Edits to a minibinder against CowN

The target was the N(2)-fixation sustaining protein CowN from Alphaproteobacteria.

Target sequence: MDDAGGTPEADRYVSFRNIDCDGMAARLLPLALEHLAARGRLDNPFWARFAARAGAVAAHGAGGGDALYLVCSHVMYLAEVFEDPGGEAGRALLEAIEMQCC

Starting binder sequence: HKSPEEFFEEMMEALKNGDYEKLEELIEEMADNEEYMEYLKEQMIEHLNEEKAEMFMKNTKGNLEAFKDHVEDFALWLLEKKAQ

Co-folded model of the target and the binder:
């Protein structure tokens, strides 16, 4: 009555950590909007359009790549947003998205 | 036959006037014209940097809808930057 079916799953599960690009992008959008709002940049029609698109993504959820598309298409502009003091977490997340997901 | 500079300014004027049908027609024409595409890249290098301009060109290659979205975003960003 020996149980020959050991527990083989431990090593396989360690190797299956994955990068959640949609989740990372969904996290970045609120940070960007918070930073833009705090600096009064939402009056700018460019950033107002971005904010409206980010809001639409939040209403539909992060799935389907909509958040990722929006972040990747705005990396060059968002980099400037996070250059100010206090933007270090947003900049680090943006760089991770750019390097791993765009 | 418009120069790249005249073409780009016509695109910016369409955006300024809110004429999005004209804007998208011009952007589609730009996508098929190497001279206009090179001028667009020069504008991105001038106002952003070479690395970002190269990323733009790479990320929109072969995808007209993405190209239009990105050009509209860049054009609006540039229009607002110049209005400061």
């Amino acid at each position: 009555m020996d149980d020959a079916g050991g527990t083989p799953e431990a090593d396989r599960y360690v190797s299956f950590r994955n990068i959640d690009c949609d989740g990372m992008a969904a996290r970045l959008l609120p940070l960007a909007l918070e930073h833009l709002a705090a600096r009064g940049r939402l009056d700018n029609p460019f950033w107002a359009r971005f904010a409206a698109r980010a809001g639409a993504v939040a209403a539909h959820g992060a799935g389907g790549g909509d958040a990722l598309y929006l972040v990747c298409s705005h990396v060059m502009y968002l980099a400037e947003v996070f250059e100010d003091p206090g933007g270090e977490a947003g900049r680090a997340l943006l760089e991770a998205i750019e390097m791993q997901c765009c | 036959h418009k120069s790249p500079e005249e073409f780009f300014e016509e695109m910016m004027e369409a955006l300024k006037n809110g004429d999005y049908e004209k804007l998208e027609e011009l952007i589609e024409e730009m996508a098929d014209n190497e001279e206009y595409m090179e001028y667009l890249k020069e504008q991105m290098i001038e106002h952003l940097n070479e690395e970002k301009a190269e990323m733009f060109m790479k990320n929109t290659k072969g995808n007209l809808e993405a190209f239009k979205d990105h050009v509209e975003d860049f054009a609006l960003w540039l229009l607002e930057k110049k209005a400061q």

All structures and outcomes here were computed by structure prediction, and none was confirmed by experiment.

The first candidate carried E72Y in the binder's fifth helix, where the glutamate formed a salt bridge with target R49. Predicted affinity rose, and this became the running best. The tyrosine lay against the same arginine. An aromatic ring can rest on arginine's flat, charged end, which may have been worth more here than the ion pair.

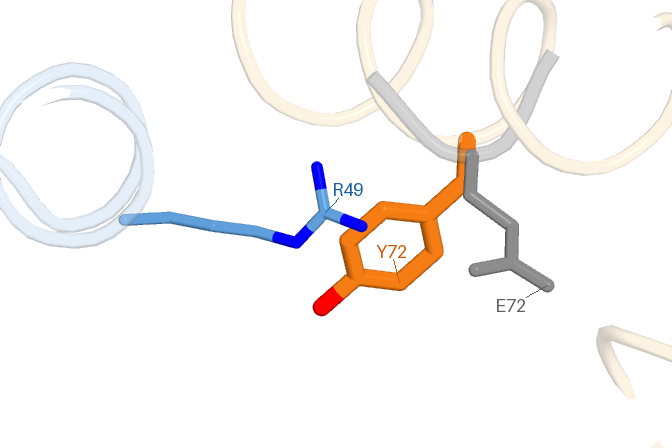
E72Y beside target R49, with the old side chain in gray, the new one in orange and the target's residues in blue. These views use one predicted model apiece and draw its polar contacts as dashes; some don't hold up in repeat predictions, and the text doesn't count them.

H70M, in the same helix, replaced a histidine that touched target Y69 and S73. The candidate outperformed the running best in silico, and the edit was carried forward. Methionine kept the S73 contact but left Y69. A flexible, nonpolar chain may have fitted more comfortably than a polar ring, though the contacts alone did not explain the gain.

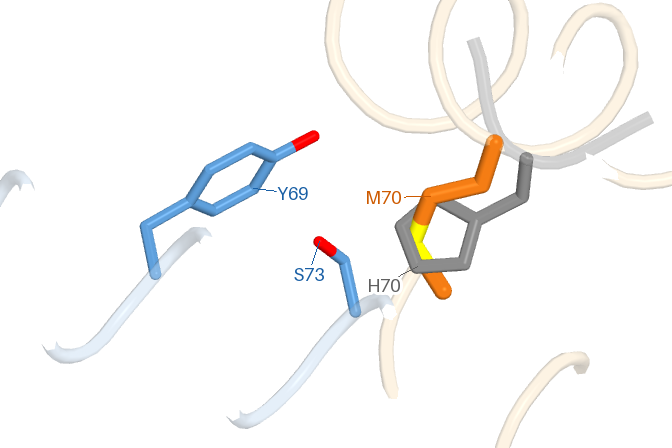
H70M with target Y69 and S73.

In the binder's fourth helix, K52R changed a lysine that leaned on target M76 and paired with target E98. This was computed to be unfavorable, so lysine stayed. Arginine preserved both the packing and the salt bridge, leaving no visible cause for the loss. Keeping a charge does not guarantee an equivalent fit.

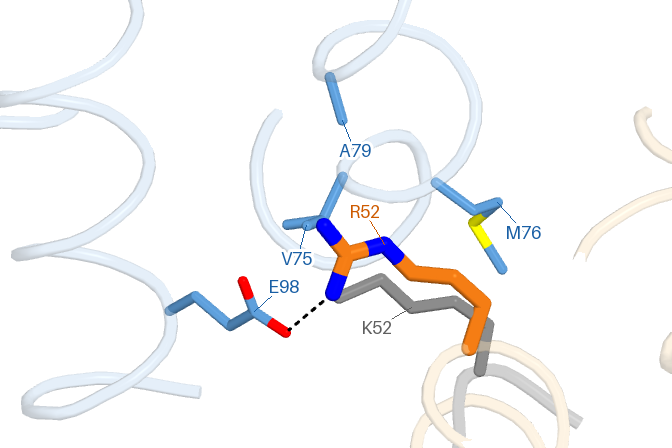
K52R with target V75, M76, A79 and E98.

E80L altered a glutamate late in the fifth helix that rested against target N44 and P45. Predicted affinity fell, and the edit was dropped. Leucine touched target P45 and F46 but not N44, while binder L76 lost its contact with P45. The branched side chain probably disturbed its neighbor's packing as it shifted toward F46.

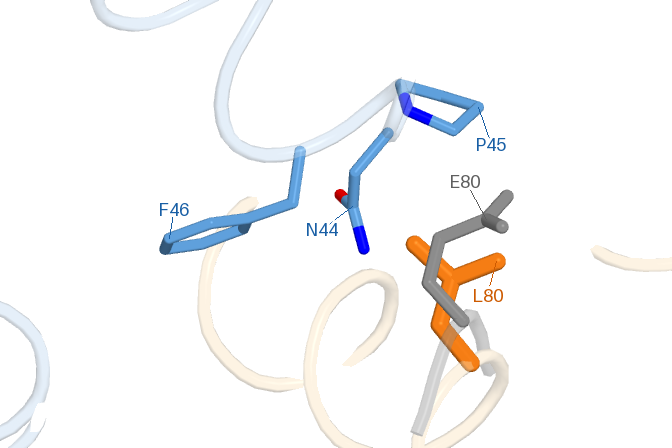
E80L with target N44, P45 and F46.

Next came A66L, also in the fifth helix, at an alanine that only grazed target Y69. The candidate underperformed in silico and was set aside. Leucine made fuller contact with Y69, and binder E51 no longer lay close to the like-charged target E98. Both changes would ordinarily look helpful, so the contacts did not account for the result.

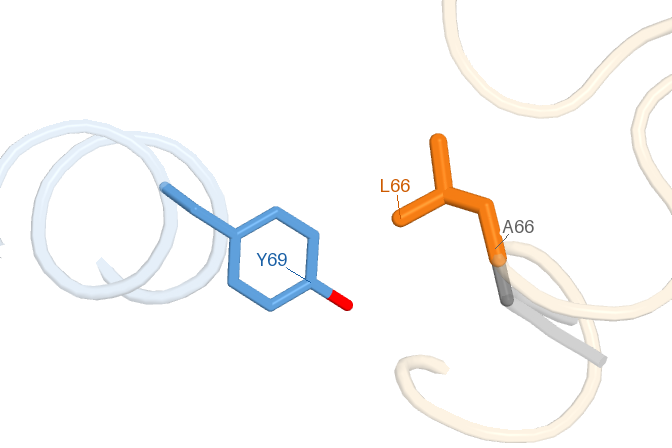
A66L with target Y69.

Y72R exchanged the binder tyrosine lying against target R49 for arginine. The edit was predicted to be damaging, and tyrosine remained. The new side chain brought its positive charge close to that of R49, so repulsion, together with the loss of the ring, was the likely cause.

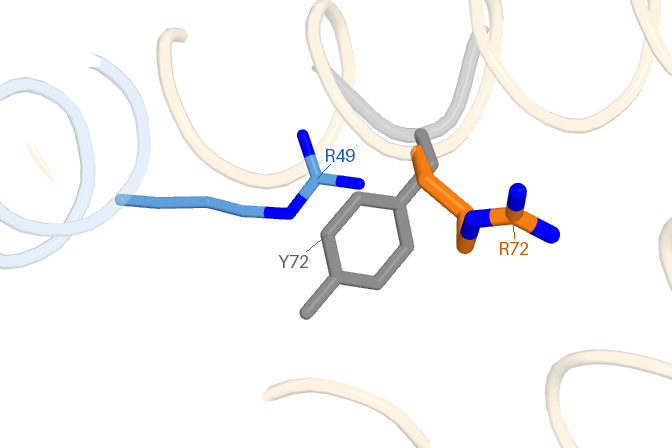
Y72R with target R49.

F74M changed a fifth-helix phenylalanine whose link to target Y77 was a hydrogen bond involving the backbone. Predicted affinity fell sharply, and the edit was discarded. Methionine made only a glancing contact with Y77, and the bond was gone. The ring may have held this part of the binder in position, which would explain how a side-chain edit could break a backbone interaction.

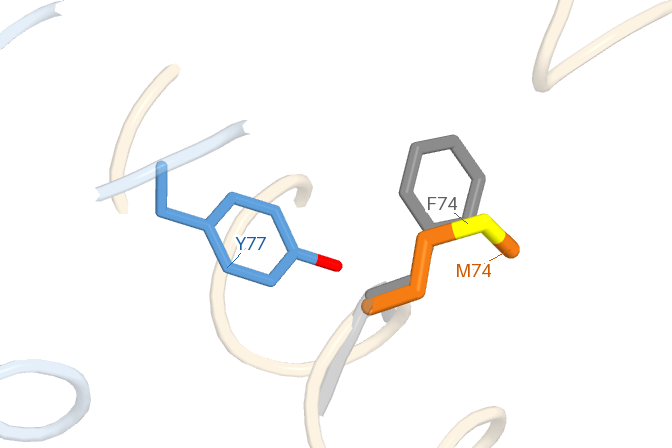
F74M with target Y77.

F56Y added a hydroxyl to a fourth-helix phenylalanine that sat against target M76. The result was computed to be unfavorable, and the running best stood. Tyrosine touched target S73 and M76 and hydrogen bonded to the target backbone at C72, S73 and V75. Elsewhere, binder E51 was no longer near target E98, but binder M70 lost target S73, and binder D73 lost its hydrogen bond to target H74. Accommodating the hydroxyl seems to have cost more in existing contacts than it returned.

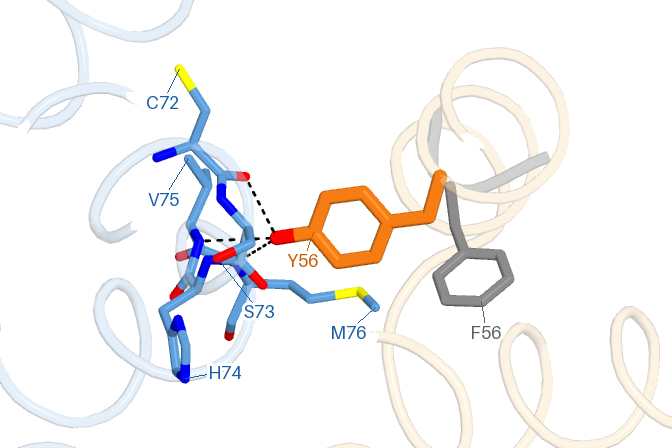
F56Y with target C72, S73, H74, V75 and M76.

In the binder's third helix, L48N replaced a leucine in contact with target M76 and Y77. The edit was predicted to be tolerated, with essentially no change, and was not adopted. Asparagine gave up Y77 but still touched M76 and hydrogen bonded to its backbone. Binder K52 also gained contact with target V75, and binder F74 with target M76. These additions plausibly offset the lost nonpolar packing.

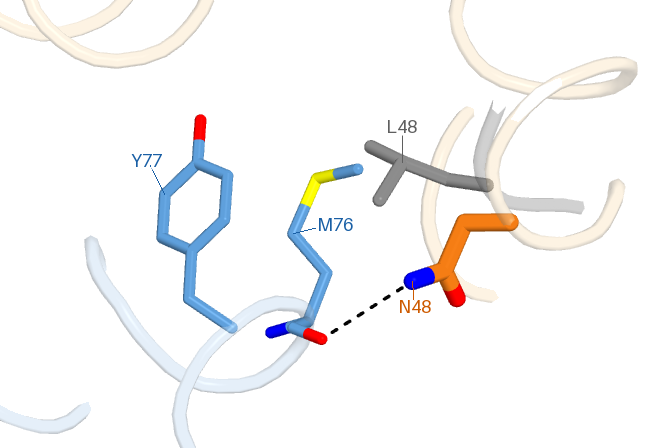
L48N with target M76 and Y77.

L76W enlarged a fifth-helix leucine that nestled against target P45 and F46. The candidate underperformed badly in silico and was dropped. The binder could no longer be placed reliably on the target, so no new contacts could be read. Tryptophan may simply have been too large for the site.

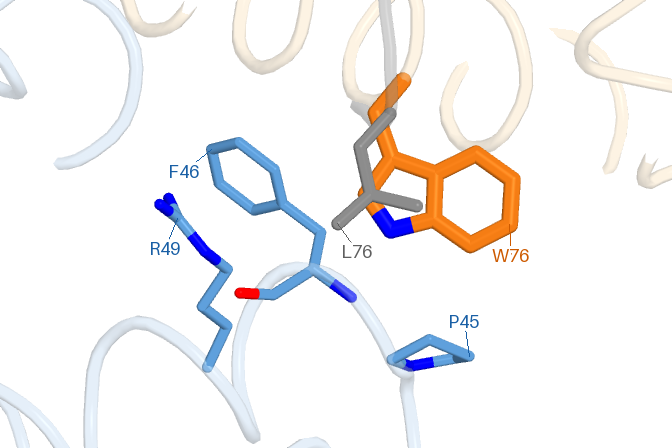
L76W with target P45, F46 and R49.

Y72W offered a larger ring in place of the binder tyrosine on target R49. Predicted affinity declined, so tyrosine was kept. Tryptophan still lay against R49, and the contacts gave no clear reason for the difference. Aromatic character alone was apparently not enough, and tyrosine's size or hydroxyl may have mattered.

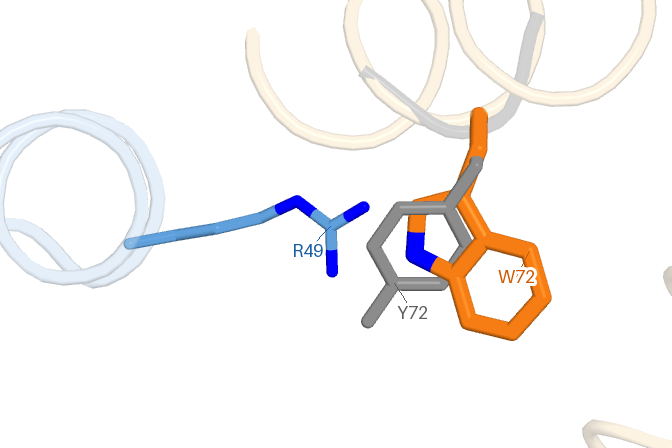
Y72W with target R49.

F56T put a small polar residue where the binder's phenylalanine met target M76. This edit was predicted to be damaging and was not retained. Threonine scarcely reached M76, and binder M70 again lost target S73. Together with the tyrosine result, this suggested that the site needed a ring's bulk without an added polar tip.

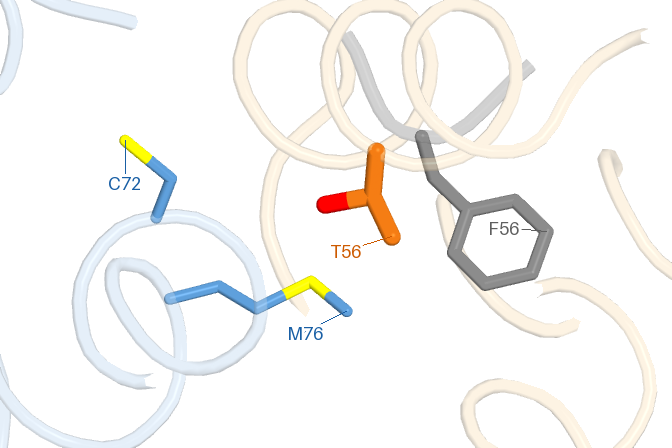
F56T with target C72 and M76.

With L76Q, the binder leucine against target P45 and F46 became glutamine. The change was computed to be unfavorable, and leucine stayed. Glutamine kept F46 but lost P45. Its polar amide was probably a poorer partner for these nonpolar rings.

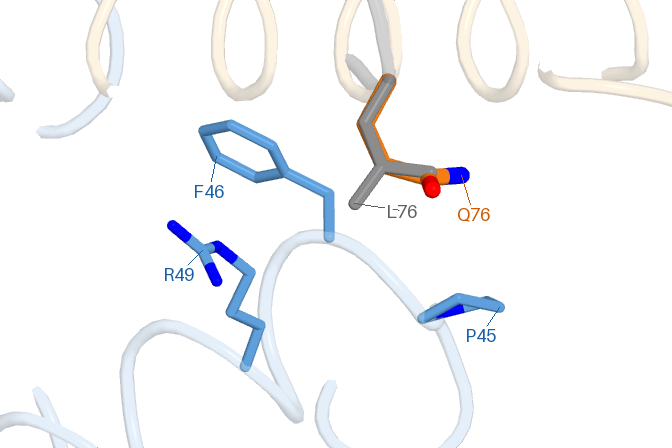
L76Q with target P45, F46 and R49.

L76V shortened that same leucine, which spanned target P45 and F46. Predicted affinity dropped steeply, and the edit was discarded. Valine reached only F46, and the backbone hydrogen bond between binder F74 and target Y77 disappeared. Since nonpolar valine fared worse than glutamine, and bulky tryptophan also did very poorly, length and shape appeared to matter more here than hydrophobicity alone.

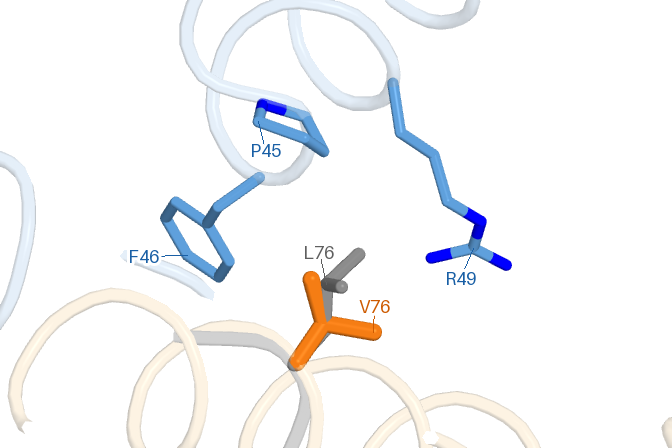
L76V with target P45, F46 and R49.

D73L replaced a fifth-helix aspartate that formed salt bridges with target R49 and R53, hydrogen bonded to target H74 and touched target F46. The edit was predicted to be severely damaging and was not kept. No trustworthy arrangement of the complex emerged. Leucine can make neither salt bridges nor side-chain hydrogen bonds, so it likely left this polar cluster without its central partner.

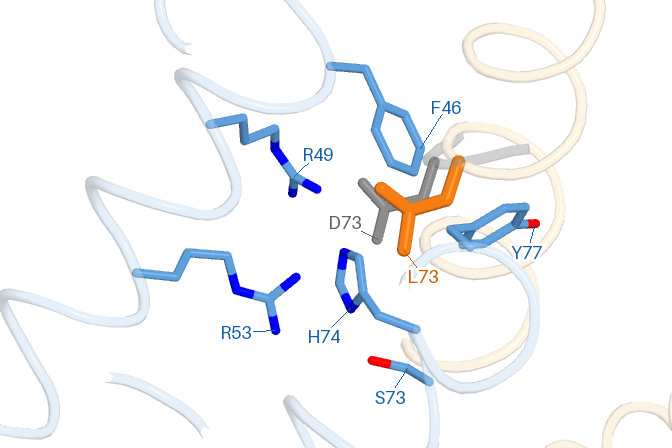
D73L with target F46, R49, R53, S73, H74 and Y77.

L48F introduced a ring at the binder leucine touching target M76 and Y77. It was predicted to be advantageous, and the candidate became the running best. Phenylalanine kept both partners, and binder K52 gained contact with target V75. Because that gain had also accompanied the neutral asparagine edit, the benefit more likely came from the ring itself, a good chemical match for methionine and tyrosine.

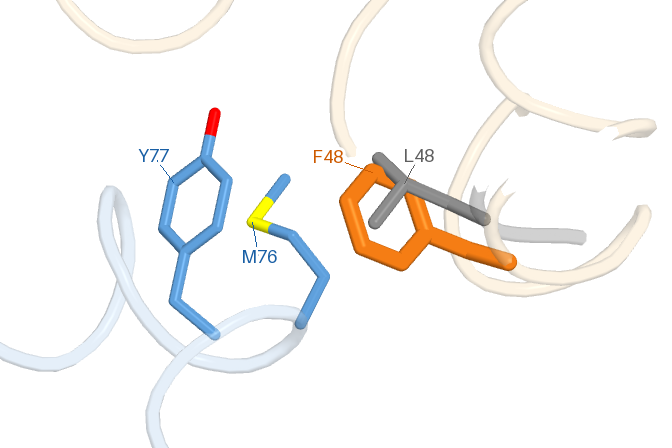
L48F with target M76 and Y77.

E80M changed the binder glutamate resting on target N44 and P45. Predicted affinity was essentially unchanged, and glutamate was retained. Methionine kept both contacts, whereas leucine had lost N44. The position therefore seemed to depend on a long, unbranched side chain more than on negative charge.

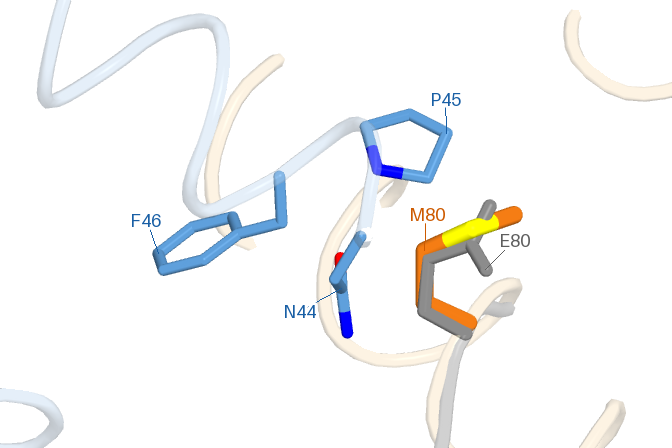
E80M with target N44, P45 and F46.

The best design overall combined E72Y, H70M and L48F. It far outperformed the starting binder in silico, and its interface was predicted with confidence.

Final binder sequence: HKSPEEFFEEMMEALKNGDYEKLEELIEEMADNEEYMEYLKEQMIEHFNEEKAEMFMKNTKGNLEAFKDMVYDFALWLLEKKAQ

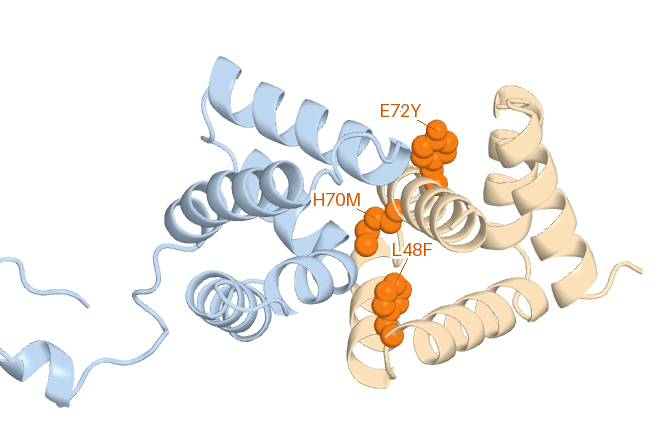
The final complex, with the target in pale blue, the binder in pale orange and the side chains that differ from the start as orange spheres.

Against CowN, the predictions favored an interface carried mainly by the binder's fifth helix. There they favored aspartate at 73, facing target R49, R53 and H74; leucine at 76, fitted to target P45 and F46; and phenylalanine at 74, near target Y77. Replacing these residues caused the largest predicted losses. Tyrosine at binder 72 was preferred against target R49, methionine at 70 against target S73, and unbranched glutamate or methionine at 80 against target N44 and P45. Binder W77 also touched target F46 and Y77, but was never varied.

Around target M76, the predictions favored phenylalanine at binder positions 48 and 56, with lysine rather than arginine at 52 to pair with target E98. They argued against positive charge or tryptophan at binder 72, a larger, shorter or polar residue at 76, tyrosine or threonine at 56, and leucine at 66, 73 or 80.